Interviewer: The starting design is a 63-residue minibinder against [ribosomal protein bS18]-alanine N-acetyltransferase from Gammaproteobacteria.

Target sequence: MMPISLMSIEHLDKIHKIDQETNPSPWSFENLKSSLEVGHHGLVSLKNDKVIGFAMFSALPPECHILNIAVDKEYQGMGEGSLLLKYVLKQSKAMRIKKISLEVRINNLKAINFYKSFGFTEDAIRDKYYPGNPREDALLMSTAI

Starting design: MSPEAKRLIRLLIKALRVENEGPREFNRSIERFERRIIRRLREELGPEEFERAMRYAEREARR

A model of the two together, with the target as the first chain:
Amino acid sequence: MMPISLMSIEHLDKIHKIDQETNPSPWSFENLKSSLEVGHHGLVSLKNDKVIGFAMFSALPPECHILNIAVDKEYQGMGEGSLLLKYVLKQSKAMRIKKISLEVRINNLKAINFYKSFGFTEDAIRDKYYPGNPREDALLMSTAI
Amino acid sequence: MSPEAKRLIRLLIKALRVENEGPREFNRSIERFERRIIRRLREELGPEEFERAMRYAEREARR
Repeated sequence: MMPISLMSIEHLDKIHKIDQETNPSPWSFENLKSSLEVGHHGLVSLKNDKVIGFAMFSALPPECHILNIAVDKEYQGMGEGSLLLKYVLKQSKAMRIKKISLEVRINNLKAINFYKSFGFTEDAIRDKYYPGNPREDALLMSTAI
Repeated sequence: MSPEAKRLIRLLIKALRVENEGPREFNRSIERFERRIIRRLREELGPEEFERAMRYAEREARR
């Protein structure tokens, strides 16, 4: 069993590495640090005290926006993403959040199906949202809680 | 001014200081957070107080 803990500054080096390896448009270390410092929230998944996954989300009741959920490539397919999302939902409910939203790349069918399995529904498409050649649309998704 | 309004102003100052400092997705996350804070401040403050808070936050963010 892998515990979920609150994200803190000491986790950012490993989080940055996971982000670099999993995110088509990765954030810099300073972007990750700034997100925590401005008041966004984070959770980490730990195995033997090593960070193997993380979630970052921006919560200001009654709304929450998931910024990223990622799992180290070596630990993917083992339910860690689901566990991280379950804890985001749990913490959001405790904060009296009523709606959680996110964006996902329109072609990322795995992530879309993942969020649908947690009750997220499709809200809208944002044209040419993600950088690239060609640029990629975003699917906006949300769930009431 | 209420403690909640003061907290929201501090958050707004922090967000304004880092806006436009990252890739598009980071910048959008900060902009979304700013919009939520501003909406809450508009709900917490009257029009005159809101305008003063916005000018104060913008000034402080530039320091």

How does it sit?

Designer: Every structure and binding effect here is computed, not measured. The binder's second helix makes most of the contact. Its Phe26 lies against target Trp27, Asn31 and Ser34, and its Phe33 against target Val38 and His40. Binder Arg32 pairs with target Glu103, and binder Arg36 and Arg39 with target Glu63. From the first helix, Leu8, Lys14 and Val18 rest on target Leu60, Val38 and Ser34, respectively.

Interviewer: What does L8R+K14Q do in that first helix?

Designer: The mutant is a far poorer predicted binder. Both substitutions replace side chains that cover hydrophobic target residues, Leu60 and Val38, and the binder can no longer be placed reliably. Losing that cover may matter, but neither substitution can be singled out.

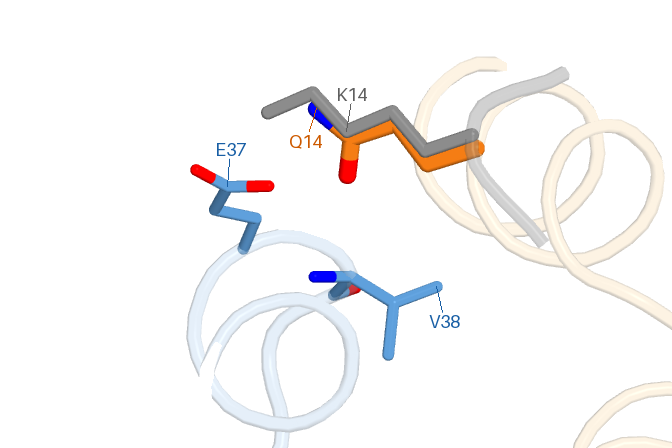
K14Q near target Glu37 and Val38, with the old side chain gray, the new one orange and target residues blue. The close-ups each come from a single predicted structure, whose polar contacts are dashed; some don't hold up in repeat predictions, and the text doesn't count them.

Interviewer: And R36M, in the second helix?

Designer: Predicted affinity is much higher. The arginine has a salt bridge to target Glu63 and a hydrogen bond to the backbone of target Ser58. Methionine gives up both and nestles against target Leu60, Glu63 and Cys64, which suggests that this spot prefers a flexible nonpolar chain to a charge. Binder Phe26 also gains contact with target Ser35, and binder Arg40 with target Leu60. This mutant becomes the parent for subsequent substitutions.

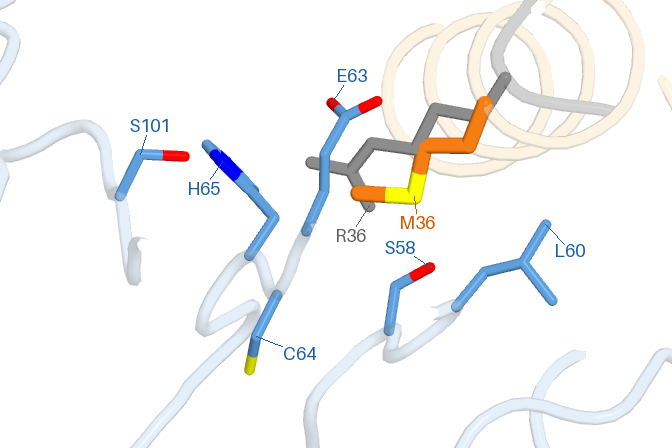
R36M among target Ser58, Leu60, Glu63 and Cys64.

Interviewer: How does K14V+F33Y compare with that parent?

Designer: It is a much poorer predicted binder and is dropped. Binder position 14 still touches target Val38, and the ring at 33 still meets target Val38 and His40. Binder Phe26 loses target Ser35 while Met36 gains target Ala59, small shifts that do not explain so large a fall.

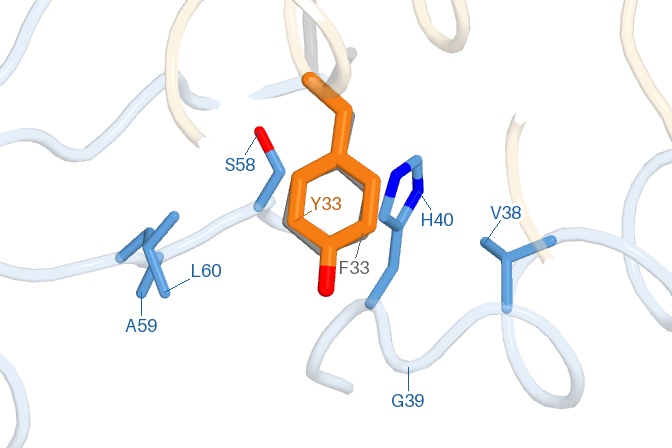
F33Y beside target Val38, His40 and Ser58.

Interviewer: What about E25I, early in the second helix?

Designer: Predicted affinity is lower. The glutamate lies against target Tyr130, whereas isoleucine spreads across target Tyr129, Tyr130 and Pro131, and binder Arg24 gains a hydrogen bond to the backbone of target Lys128. The added contact apparently fails to make up for losing the acid, so Glu25 stays.

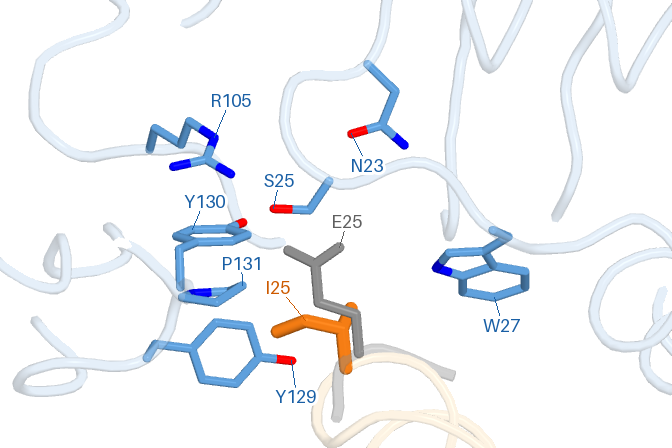
E25I with target Arg105, Tyr129, Tyr130 and Pro131.

Interviewer: And F33Y by itself?

Designer: Predicted affinity is essentially unchanged. The ring keeps its contacts with target Val38 and His40, and the hydroxyl adds a hydrogen bond to that valine's backbone. The earlier double mutant's fall therefore seems to come from K14V, alone or in combination with the tyrosine. The parent keeps Phe33.

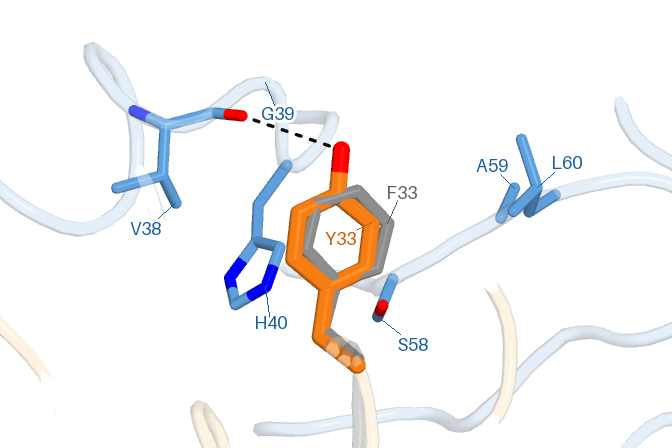
F33Y alongside target Val38, Gly39 and His40.

Interviewer: What happens with L8Y?

Designer: It is neither a better nor a poorer predicted binder. Tyrosine leans on target Leu60 just as leucine does, so either side chain seems to supply enough nonpolar surface. Leu8 is retained.

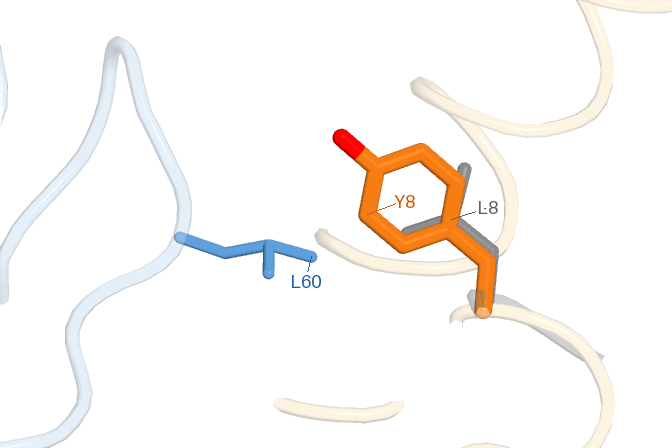
L8Y next to target Leu60.

Interviewer: And R24L+F33H, both in the second helix?

Designer: That pair makes a better predicted binder and becomes the parent. Binder Arg24 sits near target Arg135, another positive charge, whereas leucine is neutral and only grazes that loop. Binder His33 keeps the packing against target Val38 and His40 and hydrogen-bonds to both target Ser58 and the Val38 backbone. Binder Ala15 also reaches that valine. Less repulsion and better polar pairing are both plausible causes, but their shares cannot be separated.

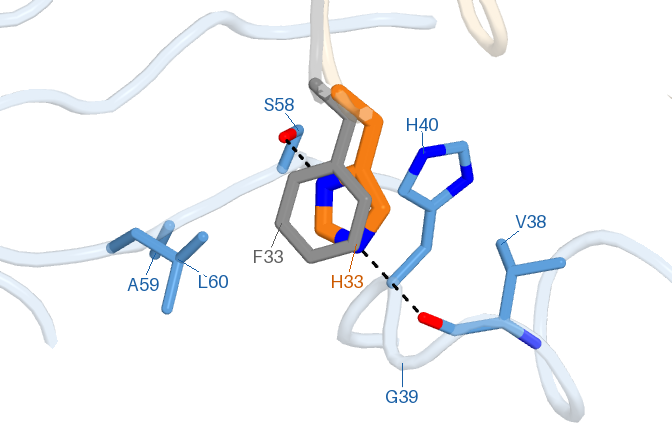
F33H amid target Val38, His40 and Ser58.

Interviewer: What does S29I do, in the middle of that helix?

Designer: It lowers predicted affinity. Serine touches target Leu67, and isoleucine adds target Trp27, while binder Met36 loses target Ala59. Perhaps a bulky side chain that branches so near the backbone disturbs how the helix seats. The serine stays.

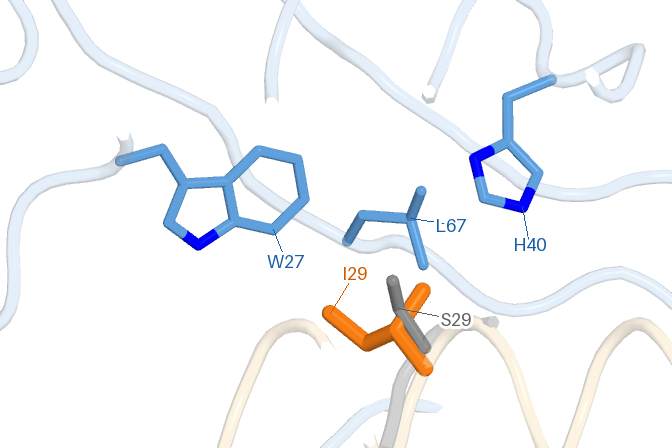
S29I near target Trp27, His40 and Leu67.

Interviewer: And S29L at the same position?

Designer: Predicted affinity stays about level with the parent's, and the mutant is not adopted. Leucine also reaches target Trp27 and Leu67. Binder Arg32 trades its salt bridge with target Glu103 for a hydrogen bond to target Ser101, and binder Phe26 loses target Ser34. Since leucine and isoleucine are the same size, shape is the likelier problem with isoleucine.

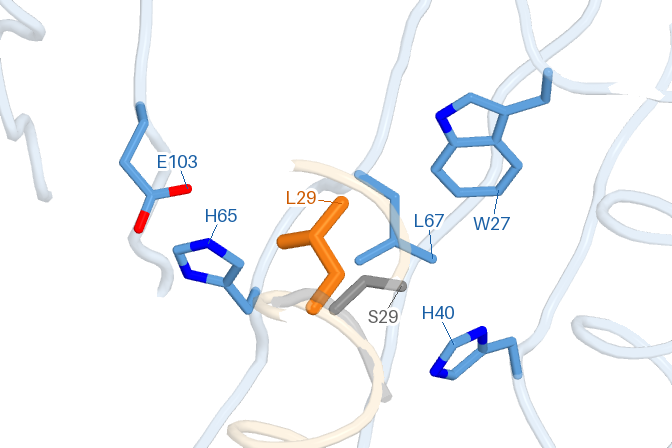
S29L with target Trp27, Leu67 and Glu103.

Interviewer: How does the charge reversal E25K fare?

Designer: The mutant is a poorer predicted binder. Lysine exchanges the glutamate's contact with target Tyr130 for hydrogen bonds to the backbones of target Leu67 and Glu103, and binder Arg28 loses its hydrogen bond to target Tyr129. Together with E25I, this suggests that an acid suits the position, possibly because target Arg105 is nearby.

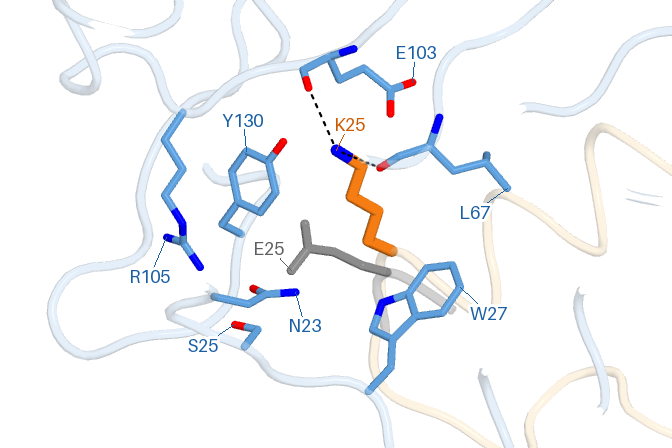
E25K among target Leu67, Glu103, Arg105 and Tyr130.

Interviewer: What about R39A, toward the helix's far end?

Designer: There is no real change in predicted affinity. The arginine's salt bridge to target Glu63 disappears, and alanine makes no lasting contact, so that bridge appears to contribute little overall. Water competes well for charged groups, which may be why. The parent keeps Arg39.

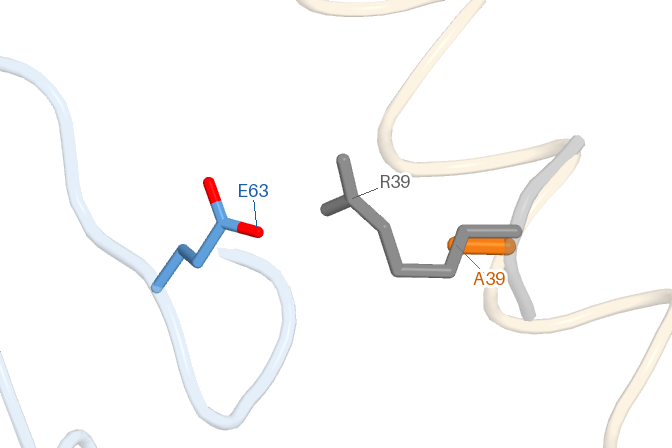
R39A beside target Glu63.

Interviewer: And G22T, in the loop between the first two helices?

Designer: Predicted affinity is about the same, so glycine stays. Where glycine only brushes target Asn31, the threonine's backbone hydrogen-bonds to it. Binder Pro23 gains target Ser25 and Trp27, and binder Glu25 pairs with target Arg105, but binder Val18 leaves target Ser34. The gains and the loss may offset each other.

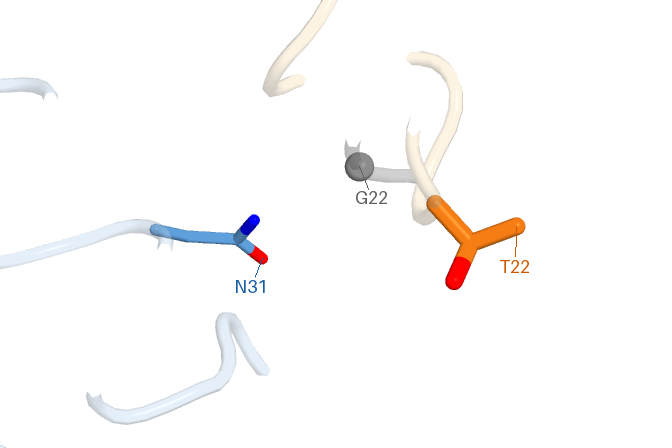
G22T next to target Asn31.

Interviewer: What comes of S29I+R32L?

Designer: A poorer predicted binder, which is set aside. Ile29 again touches target Trp27 and Leu67. Leu32 still lies against target His65 but lacks the arginine's hydrogen bond to it and the salt bridge to target Glu103. Because S29I alone already lowers predicted affinity, the effect of R32L remains unclear.

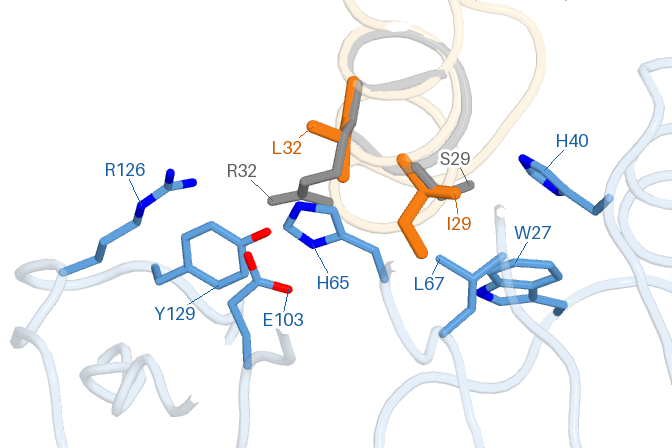
S29I+R32L with target Trp27, His65, Leu67 and Glu103.

Interviewer: And S29Q?

Designer: Predicted affinity holds roughly steady. Glutamine keeps the contact with target Leu67, adds target Trp27 and hydrogen-bonds to target Glu103. Burying an amide may cost about what those contacts return. Like leucine, it has no branch at the beta carbon, which fits the shape argument. Ser29 remains.

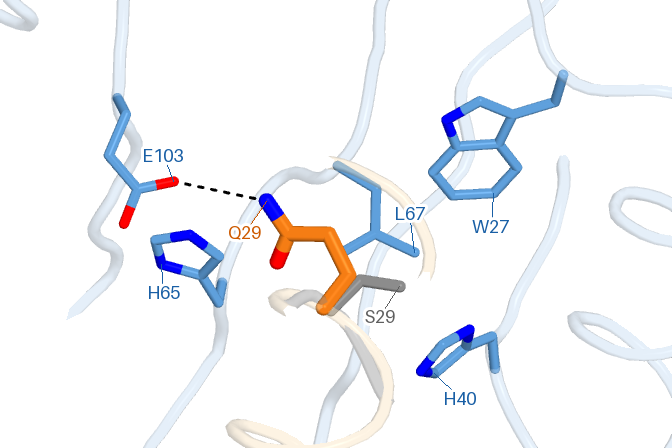
S29Q near target Trp27, Leu67 and Glu103.

Interviewer: How about F26L+R28T?

Designer: Predicted affinity is far lower. In the parent, Phe26 covers target Trp27, Asn31 and Ser34, while Arg28 lies along target Tyr129 and hydrogen-bonds to its backbone. The mutant has no dependable docked arrangement, so there are no new contacts to read, and either substitution or both could be responsible.

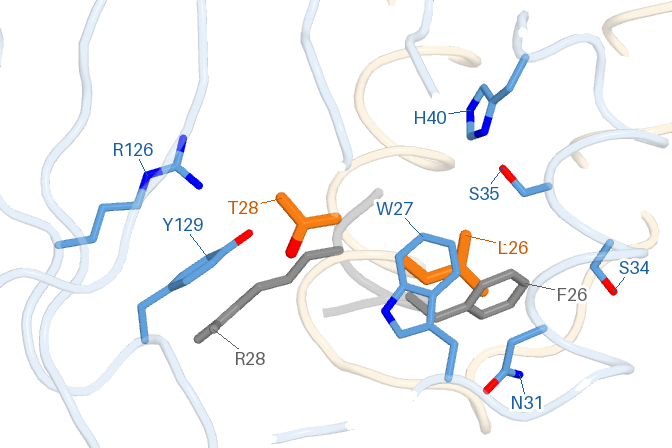
F26L+R28T with target Trp27, Asn31, Ser34 and Tyr129.

Interviewer: What does F26G do alone?

Designer: It makes a far poorer predicted binder. With the ring gone, only a faint touch on target Asn31 remains there, and the binder shifts. Its Ala15, Glu25 and Met36 lose target Val38, Tyr130 and Ala59, respectively. Phe26 looks like an anchor and is kept, although glycine may also loosen the helix.

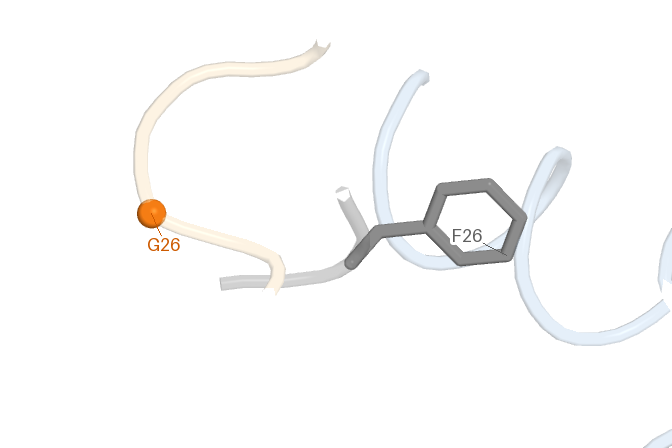
F26G, with the old binder laid onto the new pose.

Interviewer: And R40Y?

Designer: Predicted affinity is higher, and the substitution is kept. In the parent, Arg40 only skims target Leu60 and Pro61, whereas tyrosine settles against that leucine, probably a better match for its nonpolar surface. Binder Ile37 loses the same leucine, but binder Leu11 gains target Gly39, Ser29 reaches target Trp27, and Glu25 forms a salt bridge with target Arg105.

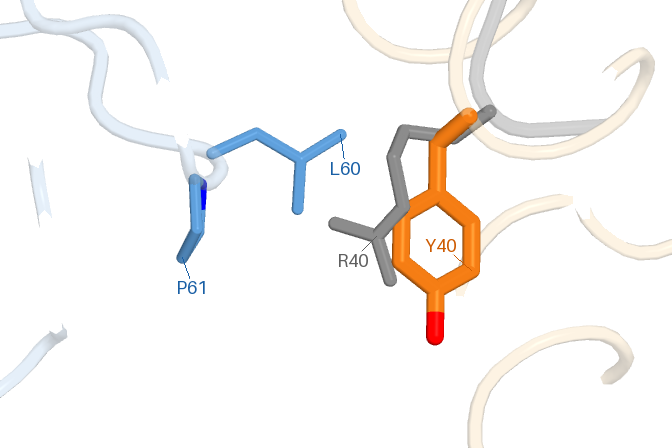
R40Y beside target Leu60 and Pro61.

Interviewer: Which design is best overall?

Designer: The one carrying R24L+F33H+R36M+R40Y. It is a far better predicted binder than the start, with a confidently modelled interface.

Final design: MSPEAKRLIRLLIKALRVENEGPLEFNRSIERHERMIIRYLREELGPEEFERAMRYAEREARR

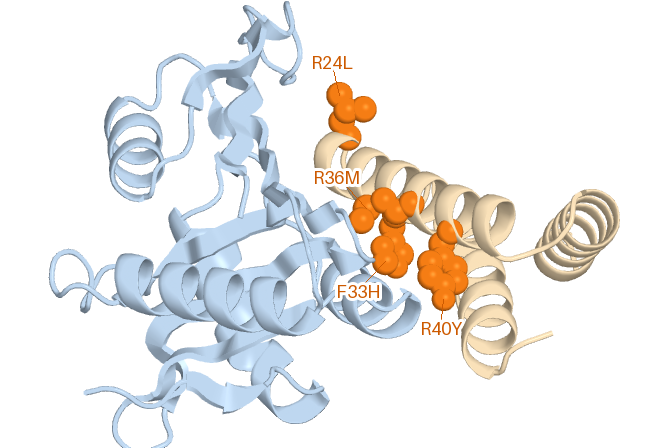
The whole final complex, with the target pale blue, the binder pale orange and side chains that differ from the start as orange spheres.

Interviewer: So what does this target want from a binder?

Designer: The predictions favor an interface carried by the second helix, with an aromatic anchor, Phe26, against target Trp27, Asn31 and Ser34. Around target Leu60 they prefer uncharged packing groups, methionine at binder position 36 and tyrosine at 40, to arginines. They favor glutamate at 25, near target Arg105 and Tyr130. As a pair, they also favor neutral leucine at 24, near target Arg135, and a hydrogen-bonding histidine at 33, between target Val38 and Ser58.

Binder Arg28 and Arg32 make polar contacts worth preserving, though neither is tested alone. The first helix covers target Val38 and Leu60, and its Lys14 is safest left in place, since both double mutants replacing it are far poorer predicted binders. Positions 8, 22 and 39 tolerate tyrosine, threonine and alanine, respectively, and 29 accepts serine, leucine or glutamine.

The predictions argue against removing the ring at 26, replacing the acid at 25 with a hydrophobic or positive side chain, and putting isoleucine at 29. Extra contacts alone do not reliably raise predicted affinity.